User: The target is a BlaI family transcriptional regulator from an Acidobacteriota bacterium.

Target sequence: MNRKDLHELTDLQIAIMQEVWSRGTASVTDVHDALLDKTGLAKKTIGTMMTRLEKQGFLAHYADGREFIYEPTVTRYEVGRAKMRNVLDHLFGGSLPALVSHALEAKDIAPGDVERVRSLISDWEKRGKKERK

Starting minibinder: SEPPSDEEIEERRALYQIVRAVLRLLRRLARRAERRGDDERLAEVRRWIRRYERYERDARIFFALL

Predicted complex (target, then binder):
Amino acid sequence: MNRKDLHELTDLQIAIMQEVWSRGTASVTDVHDALLDKTGLAKKTIGTMMTRLEKQGFLAHYADGREFIYEPTVTRYEVGRAKMRNVLDHLFGGSLPALVSHALEAKDIAPGDVERVRSLISDWEKRGKKERK
Amino acid sequence: SEPPSDEEIEERRALYQIVRAVLRLLRRLARRAERRGDDERLAEVRRWIRRYERYERDARIFFALL
């Protein structure tokens, strides 16, 4: 069984996980009833998605009579951190330097917008140095 | 796992603000390309917008899961 990267959870998968986190444990019926108005998804579809989340290593279940009761194997904070780490890695791993270079070559960007972005990056880098100490 | 510290939250908020500032820049570039009829430039800027919109959504998930 392969545990998937936490940052790859889709919005719908996170909605399911939020119902499980908020309850502590949840059946497929609990999640289906909670998400029906928002999603319109059938109970069978929710059940298939929860089985997939378990296979991916984000849920585990135990039986309570004829019903599976799911519990989370990761915290909401682990998922949130993974999402933000992914943003950080892509942003500073090449996406932002490439954008800045492209913008400078265009010469038709308002100088204030570029300076705003540069200022925010500088402030963020200074904050990062303090944390590493 | 433990909840993030206030310092971690503030660091992540600063990162979120960078993404938002870049999106404002990109949206201005798209409007300019559209006014000029520069279809190639517009398509390029829209690809950047879609990328940074994904970054913004992922950053918002961090705050939604606090």

Expert: All structures and binding outcomes discussed here are computed predictions rather than measurements.

User: With the starting binder as the reference, what does F62I+A64T+L65F do? In helix 2, F62 touches target G80, R81 and M84, A64 grazes Q18, and L65 nestles among I14, Q18, W21, R76 and V79.

Expert: The variant is predicted to diminish binding. I62 shifts to target K83 and M84, T64 makes no lasting contact, and F65 keeps only Q18. The ring may fit poorly where leucine sits.

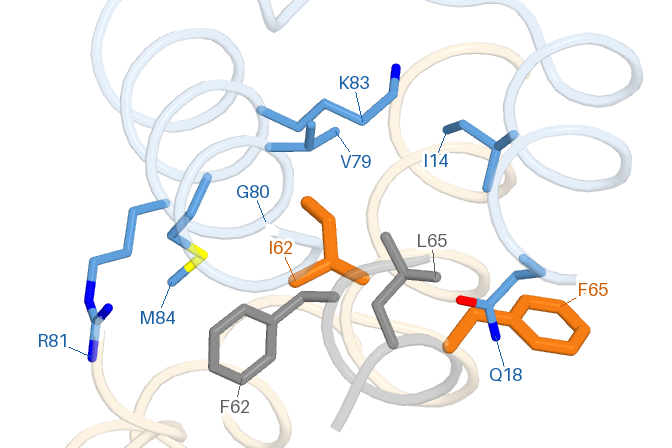
L65F and F62I near target I14, Q18, V79, G80 and M84, with old side chains gray, new ones orange and target residues blue. Here and below, any dashes link polar atoms that lie close in one sampled model; the discussion ignores those that don't recur across predictions.

User: What about E8L+F62M+L66I? E8 in helix 1 forms a salt bridge with target R81, F62 covers G80, R81 and M84, and terminal L66 brushes Y77.

Expert: The modelled interface deteriorates sharply. L8 meets target R81 without a charge to pair, M62 keeps only M84, and I66 still brushes Y77. Losing both grips on R81 probably contributes.

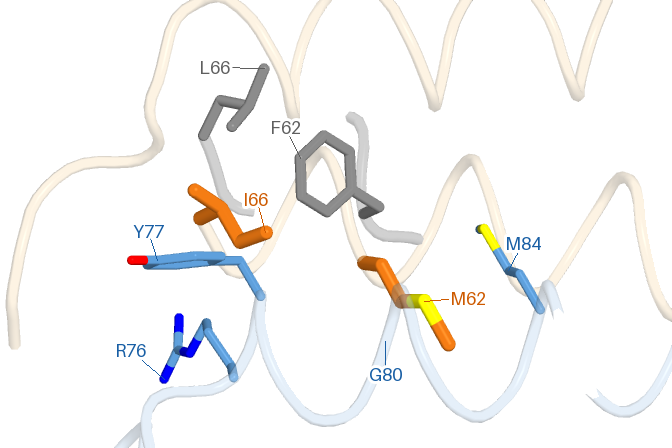
F62M and L66I beside target R76, Y77, G80 and M84.

User: And L29M+W48G+D58W? L29 in helix 1 touches target I109. In helix 2, W48 lies on S95, A98 and L99, and D58 pairs with K83.

Expert: This is predicted to impair binding. M29 adds target L99, H102 and A103, and W58 hydrogen-bonds to D11, but G48 loses its contacts. The missing ring and salt bridge may outweigh the gains, and glycine also tends to weaken helices.

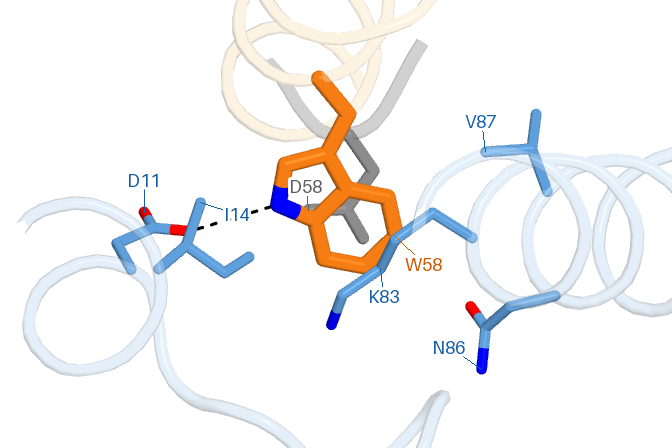
D58W among target D11, K83, N86 and V87.

User: How does E10F+Y52D+I61S fare? E10 skims target R127, Y52 in helix 2 rests on L91 and L99 with hydrogen bonds to S95 and L96, and I61 touches I14 and K83.

Expert: It is predicted to diminish binding severely. The binder cannot be placed reliably, so its contacts are unknown. A charged aspartate facing leucines is a plausible cause.

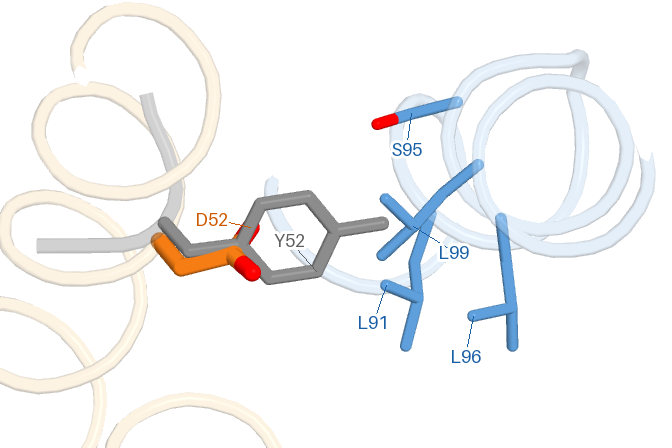
Y52D overlaid on the earlier pose, by target L91, S95, L96 and L99.

User: What happens with S1Q+R12I+D58K? S1 touches target T75 and E78 and hydrogen-bonds to R81, R12 in helix 1 lies on M84, and D58 pairs with K83.

Expert: The modelled interface deteriorates badly. Q1 loosens, while I12 keeps target M84. K58 hydrogen-bonds to N86 but puts a positive charge beside K83, likely trading attraction for repulsion.

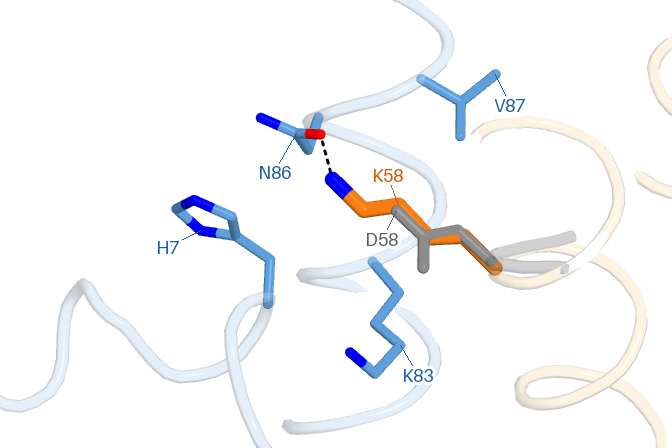
D58K near target K83, N86 and V87.

User: And R12L+L23A+L65A? R12 touches target M84, L23 has no regular partner, and L65 fills the site around I14, Q18, W21, R76 and V79.

Expert: The swaps are predicted to impair binding greatly. L12 keeps target M84 and A23 remains unengaged, but A65 retains only R76. Alanine seems too small for that site.

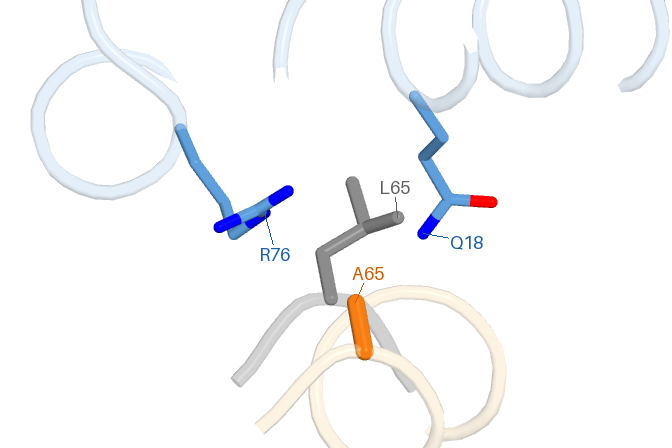
L65A beside target Q18 and R76.

User: What of P4M+A21E+W48F? P4 in the opening loop rests on target Y77, A21 grazes R116, V117 and L120, and W48 covers S95, A98 and L99.

Expert: This is predicted to diminish binding substantially, although E21 gains a salt bridge with target R116. M4 moves to R81, F48 trades S95 for H102, and binder Y52 loses L99. Losing proline's rigidity may unsettle the loop.

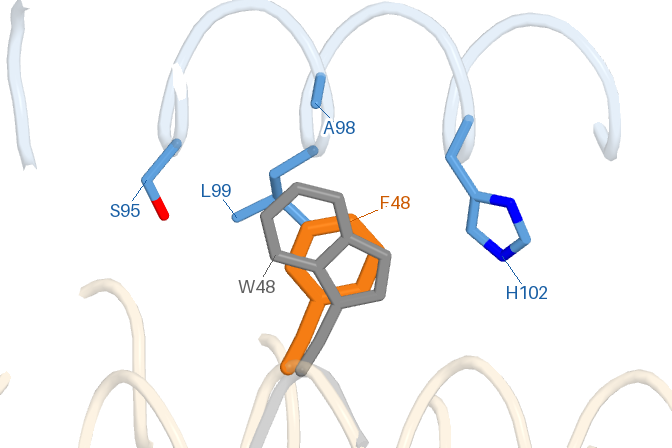
F48 from the W48F swap, with target S95, A98, L99 and H102.

User: How about E11A+R57G+A59M? E11 in helix 1 touches target W124 and R127 near the like-charged E131, R57 pairs with D11, and A59 touches M84.

Expert: Predicted binding is about unchanged. A11 touches target E131, G57 loses the salt bridge, and M59 adds V87. That bridge may be dispensable, or the gains may offset it.

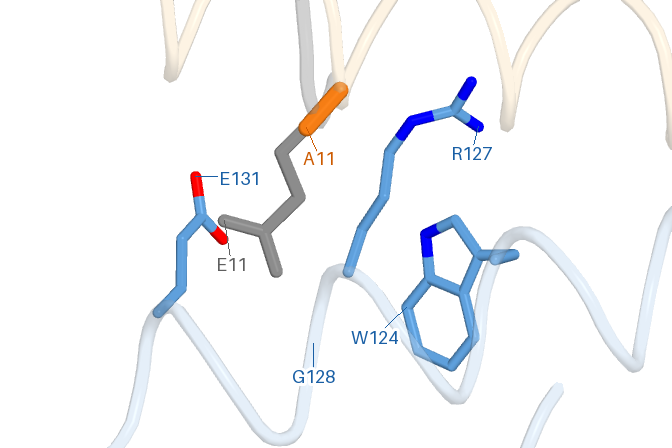
E11A near target W124, R127 and E131.

User: And E8I+L15M+Y55F? E8 pairs with target R81, L15 in helix 1 sits against M84, L88 and F92, and Y55 in helix 2 against V87, H90, L91 and S95.

Expert: The modelled interface deteriorates markedly. M15 spreads to target V87, L91 and W124, but I8 disengages, F55 loses S95, and binder W48 and Y52 both leave L99. Losing the R81 salt bridge is again a suspect.

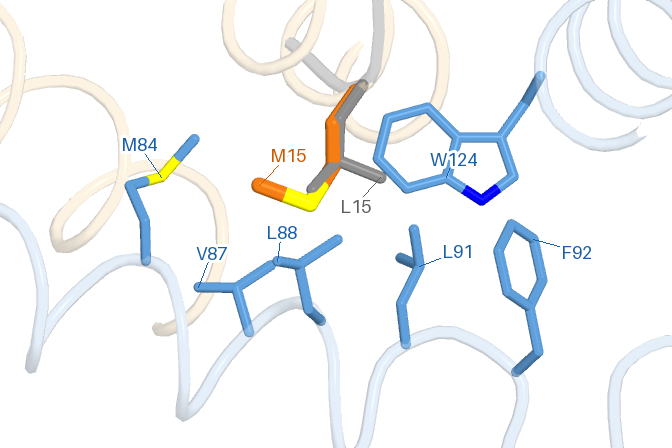
L15M among target M84, V87, L88, L91 and W124.

User: What does E2P+E44R+I61T do? The backbone of E2 hydrogen-bonds to target R81, E44 in helix 2 hydrogen-bonds to H102, and I61 touches I14 and K83.

Expert: It is predicted to boost binding, and this variant becomes the reference. P2 keeps the backbone bond, R44 only grazes target H102, T61 keeps K83, and binder S1 gains a hydrogen bond to E78. Proline may stiffen the loop, but the contacts do not clearly explain the gain.

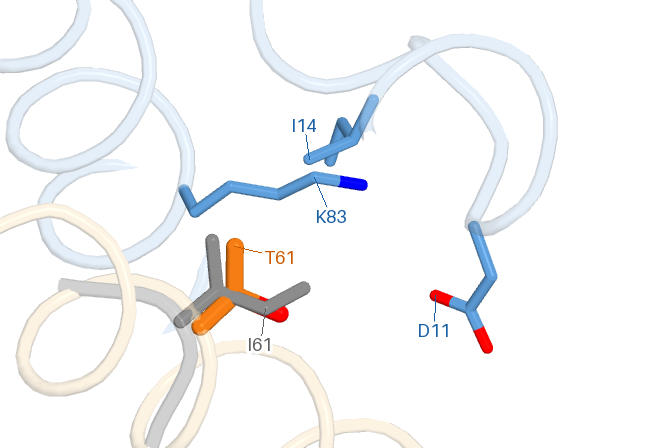
I61T near target D11, I14 and K83.

User: What about R24T+L29M+L66A? R24 in helix 1 sits near the like-charged target R116, L29 touches I109, and L66 brushes R76 and Y77.

Expert: The variant is predicted to impair binding. T24 removes the charge clash and M29 adds target H102 and A103, but A66 disengages. Binder L15 loses M84 and I18 loses I121, so looser packing along helix 1 may be responsible.

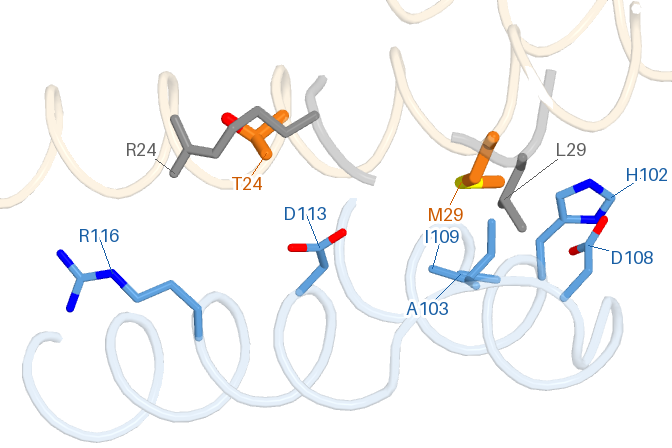
L29M and R24T with target H102, A103, I109, D113 and R116.

User: And E11R+W48M+Y52F? In this reference, E11 is near target E131, W48 touches L99, and Y52 touches L91.

Expert: The modelled interface holds roughly steady. R11 forms a salt bridge with target E131, M48 touches L99 and H102, and F52 touches L91 and S95. Keeping hydrophobic bulk at 48 and 52 probably preserves the fit.

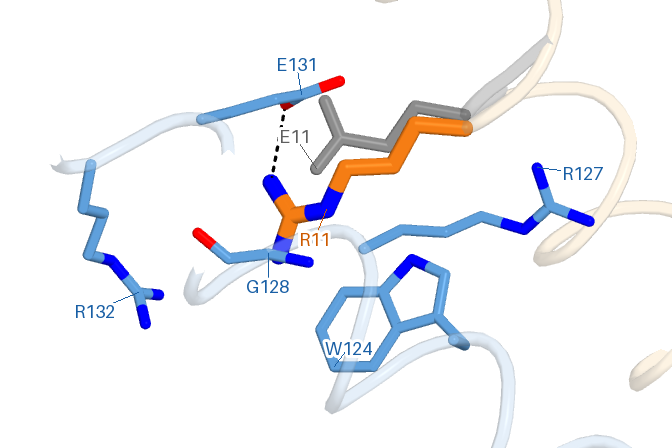
E11R beside target W124, R127, G128 and E131.

User: How does S1R+L29A+A64S fare? S1 hydrogen-bonds to target E78, L29 touches I109, and A64 grazes Q18.

Expert: It is predicted to diminish binding. R1 gains a salt bridge with target E78 and S64 still grazes Q18, but A29 hardly reaches I109, and binder R36 loses its bridge to D108. The shorter side chain may loosen that end of helix 1.

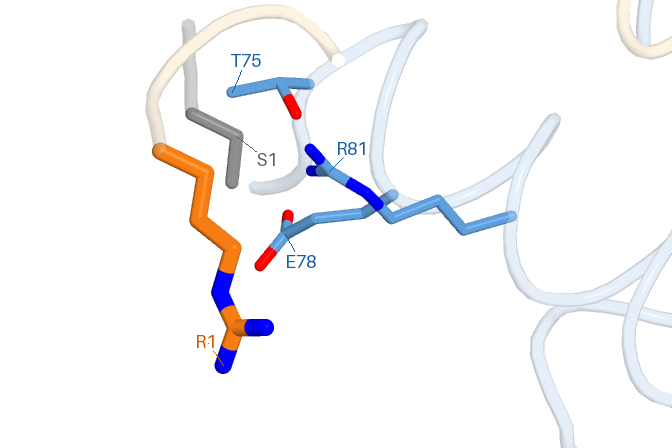
S1R near target T75, E78 and R81.

User: What of R32Y+Y52E+A64T? R32 in helix 1 hydrogen-bonds to the backbone of target D108, Y52 rests on L91, and A64 skims Q18.

Expert: The modelled interface deteriorates drastically, and no trustworthy binding arrangement emerges. As with Y52D, an acid facing the target's leucines is a likely cause, though losing binder R32 could contribute.

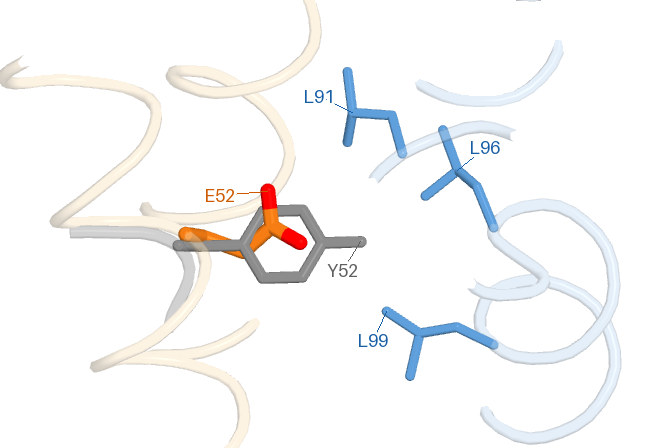
Y52E overlaid on the earlier pose, by target L91, L96 and L99.

User: And E11R+A14G+R28H, all in helix 1? E11 is near target E131, A14 brushes W124 and R127, and R28 pairs with D113.

Expert: Little changes in predicted binding. R11 hydrogen-bonds to target W124, G14 skims it, and H28 gives up the salt bridge. These positions seem tolerant, unless their effects cancel.

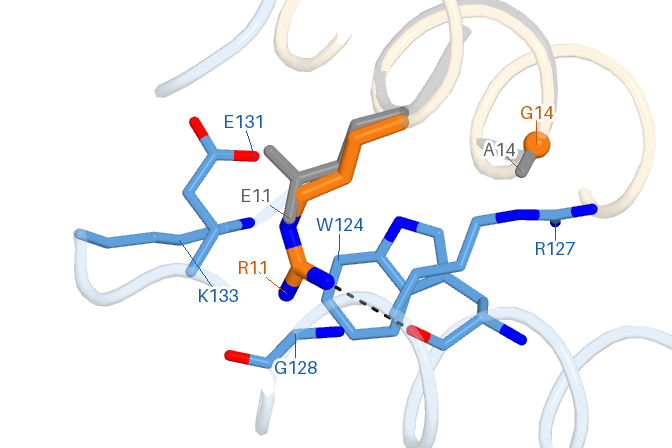
E11R and A14G near target W124, R127, G128 and E131.

User: What happens with P4E+L29V+L65I? P4 rests on target Y77, L29 on I109, and L65 on Q18, R76 and V79.

Expert: This is predicted to impair binding heavily. E4 keeps target Y77, V29 shifts to H102 and A106, and I65 keeps only R76. Two binder polar links to D108 also vanish. Isoleucine's different branching may suit the leucine site poorly.

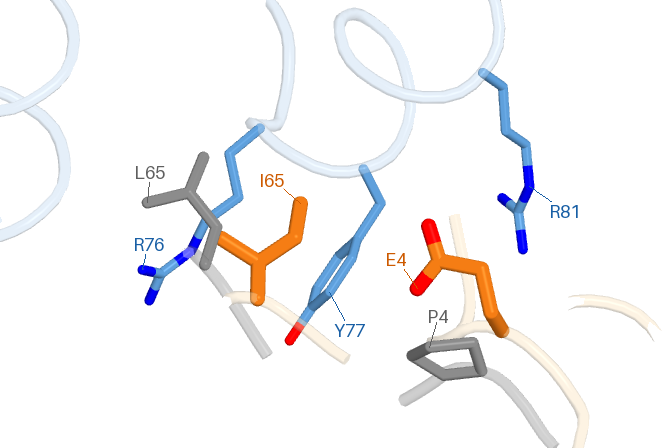
L65I and P4E with target R76, Y77 and R81.

User: How about A21V+R44K+A64E? All three touch lightly: A21 at target V117 and L120, R44 at H102, and A64 at Q18.

Expert: The modelled interface is essentially as good as before. V21 settles against target L120, while K44 and E64 remain marginal. These positions probably contribute little.

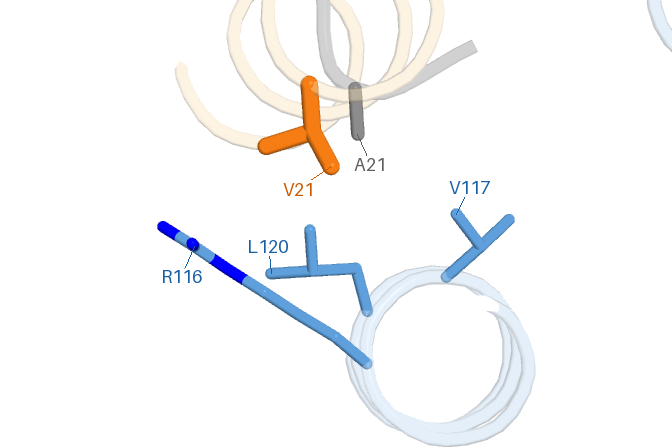
A21V beside target R116, V117 and L120.

User: And R12N+V22S+L29M, in helix 1? R12 touches target M84, V22 touches L99 and V117, and L29 touches I109.

Expert: The variant is predicted to improve binding and becomes the reference. N12 keeps target M84, S22 makes only glancing contact, and M29 adds A103. Binder L15 gains L91 and I18 gains L96, suggesting that the helix seats better. L29M also appears in two weaker variants, so it cannot take the credit alone.

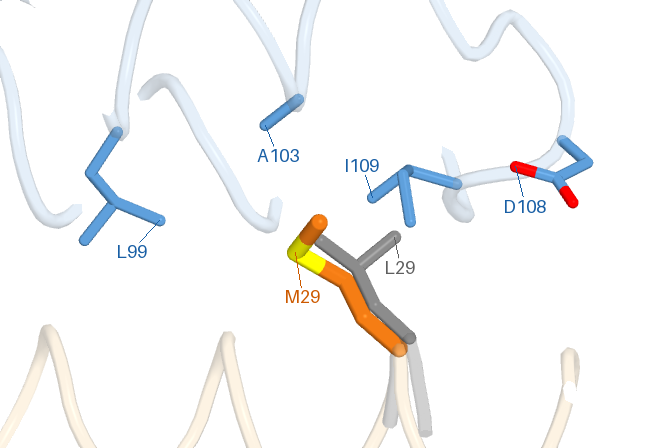
L29M among target L99, A103, D108 and I109.

User: Which design is best overall, and what does this target want?

Expert: The best predicted binder carries E2P+E44R+I61T and R12N+V22S+L29M, and its modelled interface is a confident one.

Final sequence: SPPPSDEEIEENRALYQIVRASLRLLRRMARRAERRGDDERLARVRRWIRRYERYERDARTFFALL

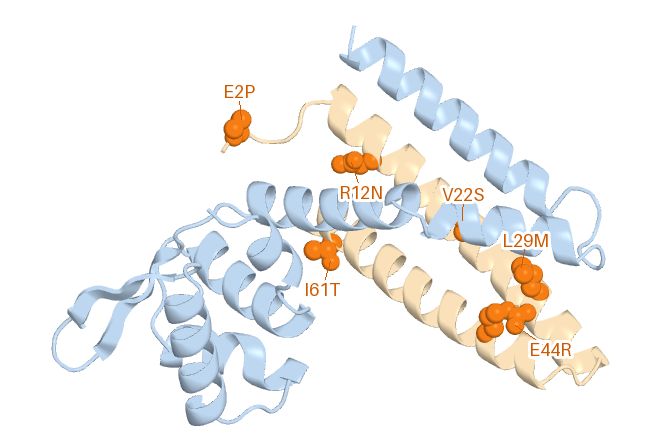
The whole final complex, with the target pale blue, the binder pale orange and side chains that differ from the start as orange spheres.

Because the swaps come in groups, lessons about single positions are inferences. The predictions favor a hydrophobic face, with binder L15 and I18 against target L88, L91, L120 and W124, a large nonpolar side chain at 48, and an aromatic ring at 52 by L91 and L99. They also favor keeping binder Y55 on target V87 and H90, F62 on G80 and M84, and leucine at 65 by Q18, R76 and V79. Leucine or methionine at 29 reaches target I109.

Around that face, the predictions favor acids at binder 8 and 58 for target R81 and K83, arginines at 32 and 36 for D108, and prolines at 2 and 4. Binder positions 11 and 44 appear flexible. They disfavor acids at 52, branched hydrophobic residues at 8 or 12, a positive charge at 58, and smaller or reshaped side chains at 62 and 65.